# Reading a Predicted Interface: A Minibinder Against Fe-S Oxidoreductase from Desulfitibacter

Target, Fe-S oxidoreductase from Desulfitibacter (possibly one domain of it): MELTLIDYQEIYELLNPGPLDTKDCGTLCKAACCQTYNQDMGMYLMPGEEKMFNSEDMDWLSWETHNPQNYDFPGSWLQPVYYAKCLKPCPREKRPIQCRTFPLTPHITKDGNLILIWETLKLPYTCPLIEKKSSLNSNYVEGLQKAWSKLIKNSLIKDLINWDSRQREKEKLTLSPYL

Starting minibinder: MTRKEKYEIELREWSIKVIKELKEKGRTDEDIYHVLKRIARFLGKRMGVPPPKDDEEFSFLRELIEEV

In silico complex, binder last:
Amino acid sequence: MELTLIDYQEIYELLNPGPLDTKDCGTLCKAACCQTYNQDMGMYLMPGEEKMFNSEDMDWLSWETHNPQNYDFPGSWLQPVYYAKCLKPCPREKRPIQCRTFPLTPHITKDGNLILIWETLKLPYTCPLIEKKSSLNSNYVEGLQKAWSKLIKNSLIKDLINWDSRQREKEKLTLSPYL
Amino acid sequence: MTRKEKYEIELREWSIKVIKELKEKGRTDEDIYHVLKRIARFLGKRMGVPPPKDDEEFSFLRELIEEV
Repeated sequence: MELTLIDYQEIYELLNPGPLDTKDCGTLCKAACCQTYNQDMGMYLMPGEEKMFNSEDMDWLSWETHNPQNYDFPGSWLQPVYYAKCLKPCPREKRPIQCRTFPLTPHITKDGNLILIWETLKLPYTCPLIEKKSSLNSNYVEGLQKAWSKLIKNSLIKDLINWDSRQREKEKLTLSPYL
Repeated sequence: MTRKEKYEIELREWSIKVIKELKEKGRTDEDIYHVLKRIARFLGKRMGVPPPKDDEEFSFLRELIEEV
């Protein structure tokens, strides 16, 4: 199913809550996960997610298109993907889906069930929430469950999450479901 | 310096830290290799640089594991 602008607007609303109920978790670690503009790094938008951005965003956001076959994407990803970089701190309301999802990540079990797990990727920084397996804002967790259930109705996004899930299993990592 | 050159430097520096941590925890070289491949692919996505494609192109990671 192709995701429309309205679908992405709903997804962004579902993902508005942060992982801590009363404060920005970036105050715990100086926003280490949000330092893309200082590290000259970016991320790939989901198919159609670029519709959420317009010319007014170009003072803080730049992007270019890449061939997904040159990167760690499933073979079903054939159309150009948007590689987006933040030139300066992004408005909170415009944070891309990947930024809104961390410190959890979606995982599809071999049985086809979507679950939320703590991010397993070895990162060059320590996230205190992951280290302590902190209790997270229930609105954030509920929003993630609803948003990712909607996102994986798109076959490309479902393929991406399956792709990531199978790679995690190959690394023999102990998965930590949040449920 | 080019994106590719930055990627190679960052990947090496990050990999050395991960190798030391995982060896200290008793992980095998084969387990470490698979973790490093995932890191290389992730970093490629974050830096906009195509990562190595197969085990032949990834062989430098095995050499790095032996060095550290």

All structures here are computed, not measured, and so is every effect on binding, which reflects how a structure prediction model scored the interface.

## E21K + G44N

Q: In the starting design, Glu21 in helix 1 becomes Lys, reversing its charge, and Gly44 in helix 2 becomes Asn. What happens?

A: The pair is predicted to diminish binding greatly, so the starting design stands. Glu21 formed a salt bridge with the target's Lys122; Lys21 has no steady contact. The likely reason is charge, since two lysines repel. Position 44 only grazes the target's Tyr71 before and after. Elsewhere, binder Arg27 loses its side-chain hydrogen bond to the backbone of the target's Glu171, while binder Glu10 gains packing on Met41.

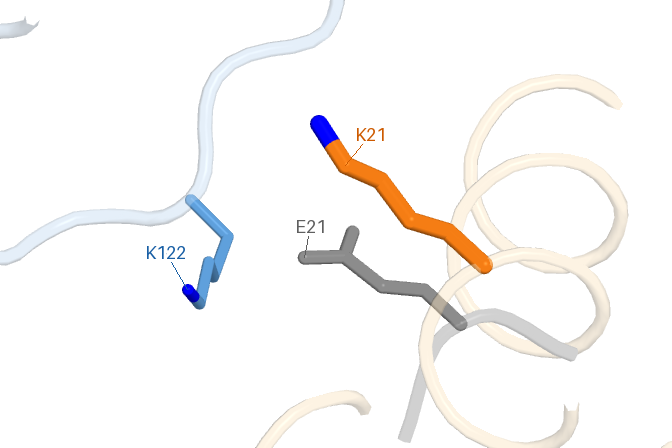
Close-up of E21K, with the old side chain in gray, the new one in orange and the target's Lys122 in blue. Throughout, dashed lines are the polar contacts of just the one model drawn; a bond that most other predictions lack is treated as absent in the text.

## W14H + R41N

Q: Trp14 in helix 1 becomes the smaller His, and Arg41 in helix 2 becomes the short, neutral Asn. Does the interface tolerate both?

A: No: a large drop in binding is predicted, and the starting design is kept. Trp14 packed against the target's Lys122, Leu123 and Pro124, and Arg41 lay against Asp72. With both substitutions the model no longer settles on a placement it trusts, so there are no new contacts to interpret. Both replacements are smaller, which may leave less surface to hold the target.

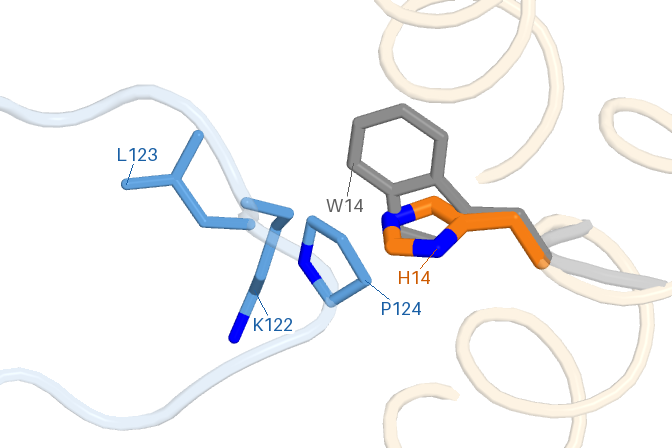
Close-up of W14H, laid onto the earlier design's pose, with the target's Lys122, Leu123 and Pro124.

## I39M + R46Y

Q: Two helix 2 residues change: Ile39 to the more flexible Met, and Arg46 to the aromatic Tyr. Better or worse?

A: Worse; the design is predicted to diminish binding and is not carried forward. Ile39 packed on the target's Lys122, which Met39 only brushes. Tyr46 still packs on Met41 and keeps its backbone hydrogen bonds with Gly42 and Tyr83. What it lacks is the hydrogen bond from Arg46's side chain to the backbone of Gly42, a plausible part of the loss. Binder Trp14 also gives up its packing on Lys122.

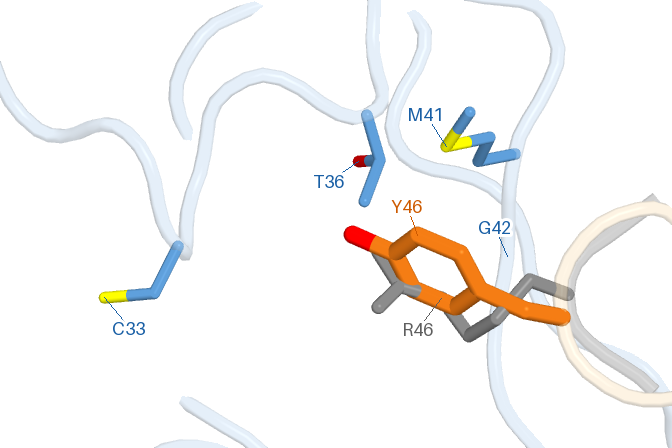
Close-up of R46Y, with the target's Cys33, Thr36, Met41 and Gly42.

## I39K + R41F

Q: Now Ile39 becomes a positively charged Lys, while Arg41 becomes a nonpolar, aromatic Phe. How does this design fare?

A: It is predicted to diminish binding severely, and the starting design remains the reference. Ile39 had packed on the target's Lys122, and Arg41 on Asp72. The model gives no trustworthy pose for the new pair. Charge offers a reasonable inference for both sites: Lys39 would sit near another lysine, and Phe41 cannot offer Asp72 a positive partner.

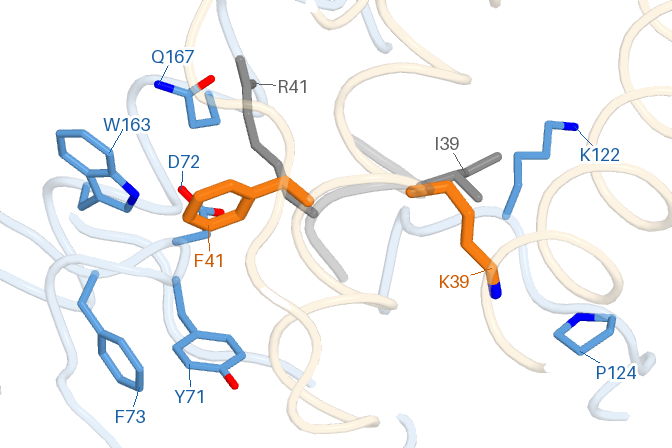
Close-up of R41F and I39K, laid onto the earlier design's pose, with target residues including Tyr71, Asp72, Phe73 and Lys122.

## R38Q + R46M

Q: Two arginines in helix 2 lose their charge, Arg38 to Gln and Arg46 to Met. Can neutral side chains stand in?

A: Not in this pairing: predicted binding falls steeply, and the design is dropped. Arg38 made salt bridges with the target's Glu119 and Glu171 and a hydrogen bond to Thr120. Gln38 keeps only packing, on Leu121 and now Leu173. Being neutral, it cannot form salt bridges, which probably matters here. Met46 keeps its packing on Met41 and its backbone hydrogen bonds, but not the side-chain bond to Gly42's backbone. Binder Arg41 gains a salt bridge with Glu171, while Arg27 loses its hydrogen bond there.

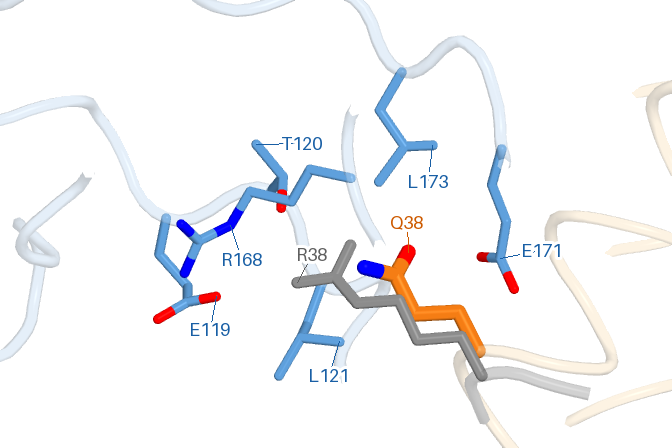
Close-up of R38Q, with the target's Glu119, Thr120, Leu121, Arg168, Glu171 and Leu173.

## R3S + R27L

Q: Arg3, near the start of helix 1, becomes a small Ser, and Arg27, in the loop between the helices, becomes a nonpolar Leu. What follows?

A: This design is predicted to diminish binding, though less drastically than the last, and it is not kept. Arg3 had a salt bridge with the target's Glu64, despite lying near the like-charged Lys85; Ser3 has no steady contact. Arg27's side chain hydrogen-bonded to the backbone of Glu171, whereas Leu27 just skims Leu173. Losing two polar links is the likeliest explanation.

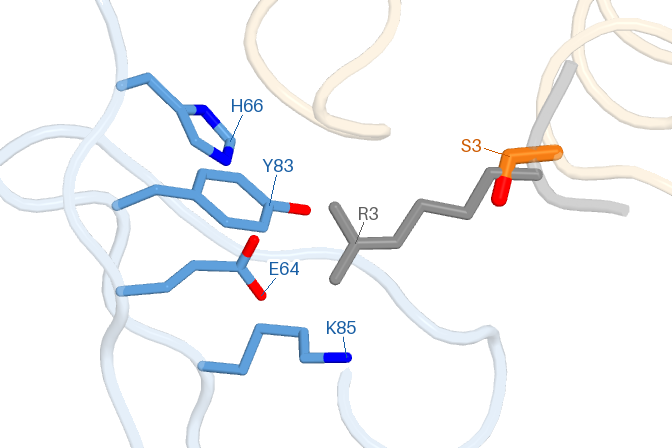
Close-up of R3S, with the target's Glu64, His66, Tyr83 and Lys85.

## W14Q + F42E

Q: Trp14 returns to the discussion, this time becoming a polar Gln, and Phe42 in helix 2 becomes a charged Glu. Which way does it go?

A: Up: the pair is predicted to boost binding and becomes the best design so far. The contacts do not clearly show why. Gln14 packs only on the target's Pro124, losing Lys122 and Leu123, and Glu42 keeps Leu121 but loses Leu123. Small gains appear elsewhere, with binder Lys6 packing on Asp40, Glu10 on Pro124 and Lys45 on Tyr71. Yet Arg38 loses its salt bridge with Glu119. Neither substitution can be credited alone.

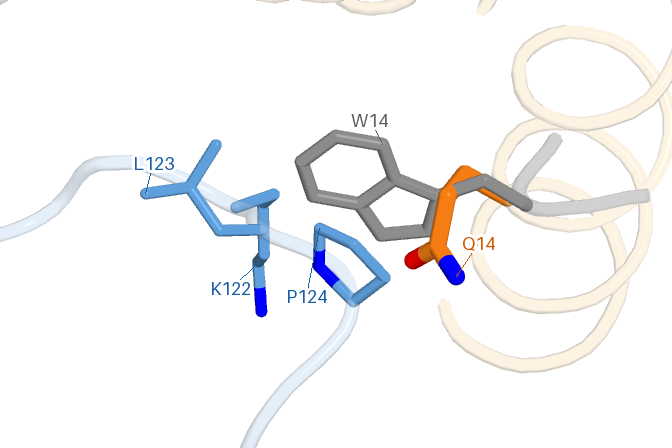
Close-up of W14Q, with the target's Lys122, Leu123 and Pro124.

## D31W + R38H

Q: Gln14 and Glu42 are now in place. In helix 2, Asp31 becomes a bulky Trp and Arg38 becomes His. Is this an advance?

A: Far from it; binding is predicted to diminish sharply, and the best design so far is unchanged. Asp31 formed a salt bridge with the target's Lys172, and Arg38 formed one with Glu171 while packing on Gln167. The variant has no reliably predicted pose. Trp cannot replace Asp's negative charge, and His is a weaker positive partner than Arg, so lost charge pairing is a fair guess.

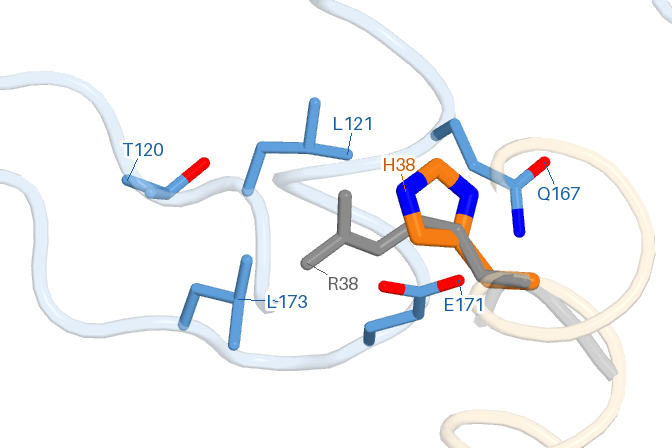
Close-up of R38H, laid onto the earlier design's pose, with the target's Thr120, Leu121, Gln167, Glu171 and Leu173.

## R41Y + K45W

Q: Two long, positive side chains in helix 2 become aromatic, Arg41 to Tyr and Lys45 to Trp. Do rings serve as well?

A: The prediction is a large loss of binding, so neither is carried forward. Arg41 packed on the target's Asp72. Lys45 nestled among Tyr44, Tyr71, Asp72 and Phe73, its side chain hydrogen-bonded to Asp72's backbone. No dependable pose emerges for the variant. Although aromatic residues surround Lys45, both substitutions remove positive charge beside Asp72, a likely cost.

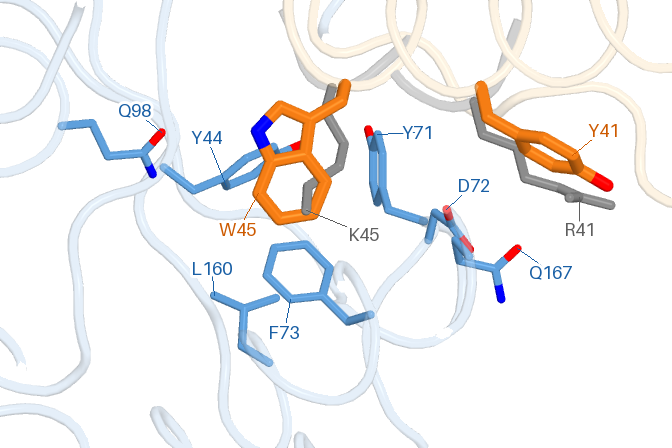
Close-up of K45W and R41Y, with target residues including Tyr44, Tyr71, Asp72, Phe73 and Gln167.

## E10Q + R38K

Q: These are gentler swaps: Glu10 in helix 1 becomes Gln, similar in size but neutral, and Arg38 becomes Lys, still positive. Is similarity enough?

A: Apparently not, as the pair is predicted to diminish binding greatly and is set aside. Glu10 packed on the target's Pro124; Arg38 packed on Gln167 and Glu171 and held a salt bridge with Glu171. Again the model commits to no pose. Lys38 keeps the charge but lacks Arg's broader, flat head group, which may matter, though Gln10 could share the blame.

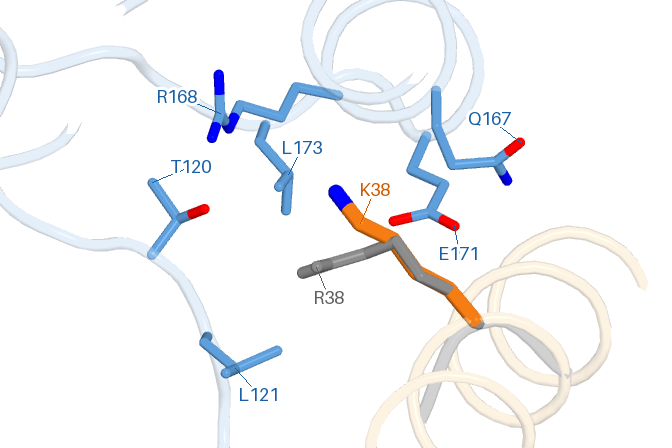
Close-up of R38K, laid onto the earlier design's pose, with the target's Thr120, Leu121, Gln167, Arg168, Glu171 and Leu173.

## E10M + D31Q

Q: Glu10 becomes a nonpolar Met, and Asp31 becomes a neutral Gln. What does losing two negative charges do?

A: It is predicted to boost binding, and this becomes the best design so far. Met10 packs on the target's Met41 as well as Pro124, a sensible match of nonpolar side chains. Gln31 trades Asp31's salt bridge with Lys172 for a side-chain hydrogen bond to that residue's backbone. Binder Gln14 now hydrogen-bonds to the backbones of Lys122 and Leu123. There are losses too: Arg46's side-chain bond to Gly42's backbone and Met47's backbone bond to Tyr83. The two substitutions share the credit.

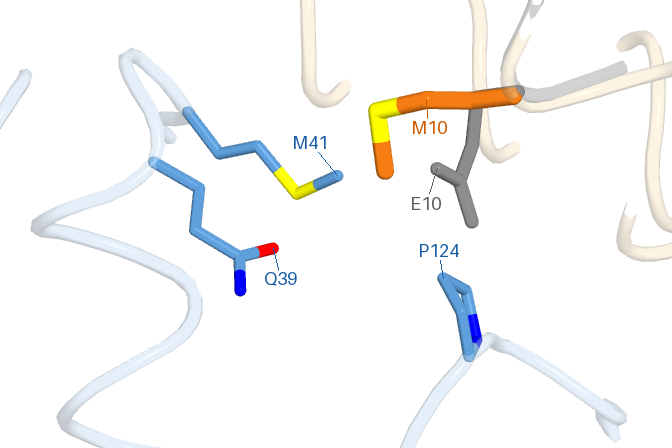
Close-up of E10M, with the target's Gln39, Met41 and Pro124.

## G48F + P51H

Q: With Met10 and Gln31 carried forward, attention moves to the loop after helix 2. Gly48 becomes a large Phe and Pro51 becomes His. Does more side chain mean more binding?

A: Predicted binding is essentially unchanged, and the best design so far stays. Phe48 packs on the target's Met41, Glu64, His66, Tyr83 and Lys85, but position 48 loses its backbone hydrogen bond to Tyr71. His51 still packs on Tyr71 and adds Asp72, with a side-chain bond to its backbone. Binder Lys45 exchanges its own such bond and its packing on Asp72 for a salt bridge. Gains and losses may roughly cancel.

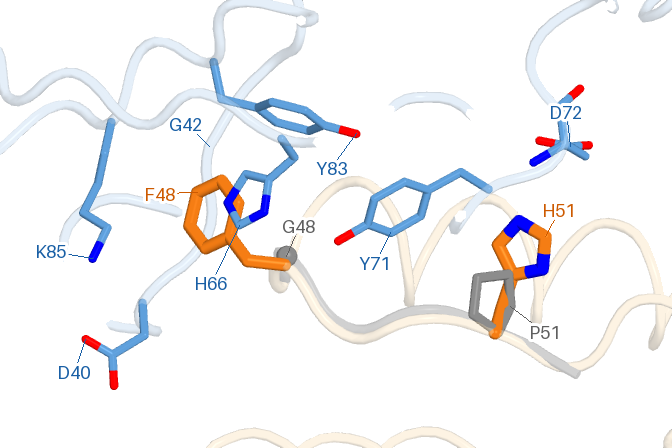
Close-up of G48F and P51H, with target residues including His66, Tyr71, Asp72, Tyr83 and Lys85.

## R41H + R46D

Q: Arg41 becomes His, and Arg46 becomes Asp, a short side chain of opposite charge. What should we expect?

A: A severe fall in predicted binding, leaving the best design so far in place. Arg41 packed on the target's Asp72 and hydrogen-bonded to Gln167. Arg46 packed on Met41 and Leu123, alongside backbone bonds with Gly42 and Tyr83. The altered binder gets no credible placement. Asp is probably too short and too polar to replace Arg46's packing.

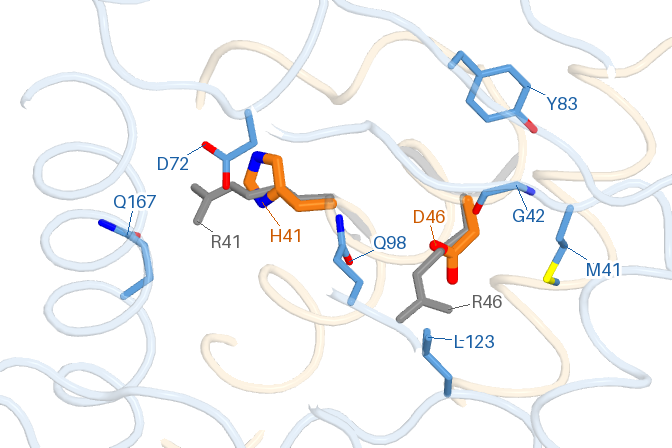
Close-up of R46D and R41H, laid onto the earlier design's pose, with target residues including Met41, Gly42, Asp72, Tyr83 and Leu123.

## L43P + M47A

Q: Leu43, within helix 2, becomes Pro, and Met47, near that helix's end, becomes the small Ala. Does the helix cope?

A: The design is predicted to diminish binding heavily and goes no further. Leu43 packed on the target's Leu123 and Met47 on Met41; afterwards, no pose can be relied on. Proline commonly disrupts helices, so damage to helix 2 itself is a likely cause, with Ala47's smaller surface a possible addition.

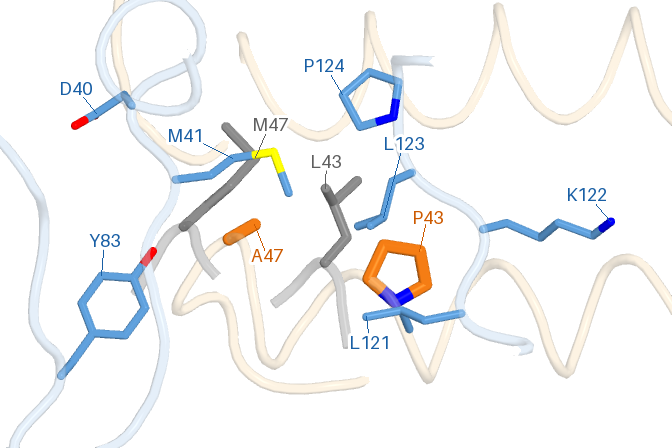
Close-up of M47A and L43P, with target residues including Met41, Tyr83, Leu121, Lys122 and Leu123.

## Q14R + R46M

Q: Gln14 becomes a positive Arg, and Met appears again at position 46, now in a different background. Does it help?

A: No, this design is predicted to diminish binding, and it is not adopted. Gln14 hydrogen-bonded to the backbones of the target's Lys122 and Leu123 and packed on Pro124. Arg14 instead packs on Lys122, where like charges probably repel. Met46 keeps Leu123 and its backbone bonds but loses Met41. Binder Val18 and Gln31 also lose their contacts with Lys122 and Lys172.

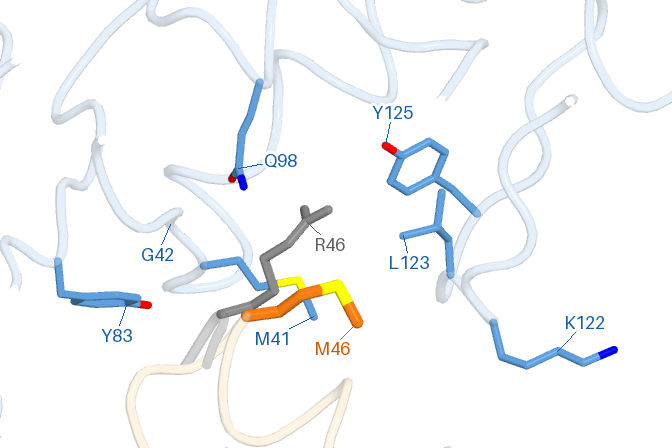
Close-up of R46M, with target residues including Met41, Gly42, Tyr83, Lys122 and Leu123.

## The final design

The overall best is the starting design with E10M + W14Q + D31Q + F42E, predicted to boost binding greatly over the start.

Final minibinder: MTRKEKYEIMLREQSIKVIKELKEKGRTDEQIYHVLKRIARELGKRMGVPPPKDDEEFSFLRELIEEV

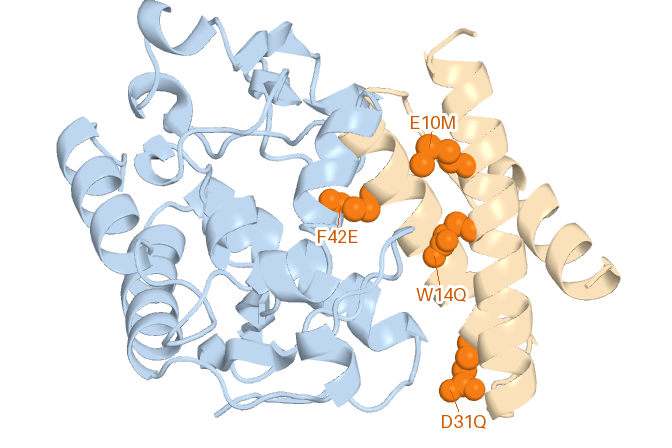
The whole final complex, target in pale blue and binder in pale orange, with the side chains that differ from the start as orange spheres.

## What this target wants from a binder

Every design changed two residues at once, so these lessons are what the predictions favor, not proof about single positions.

Helix 2 appears to carry much of the interface. The predictions favor Arg at 38, near the target's Glu119 and Glu171: Gln, His and Lys all came with large losses. They favor Arg at 41 beside Asp72, where Asn, Phe, Tyr and His fared equally badly, and Arg at 46, where Tyr, Met and Asp all accompanied losses. Lys45 suits the pocket around Asp72, and Ile39 looks preferable to Met or Lys.

In helix 1, a nonpolar Met10 suits Met41 and Pro124, while a neutral, polar Gln14 can reach the backbones of Lys122 and Leu123. Gln31 in helix 2 does the same at Lys172. Arg3 is worth keeping for Glu64, and Glu21 for Lys122. The loop at 48 and 51 seems more forgiving, at least for the one pair examined.

What to avoid is added positive charge near the target's Lys122: E21K, I39K and Q14R all belonged to designs that lost predicted binding. Proline within helix 2 also looks risky.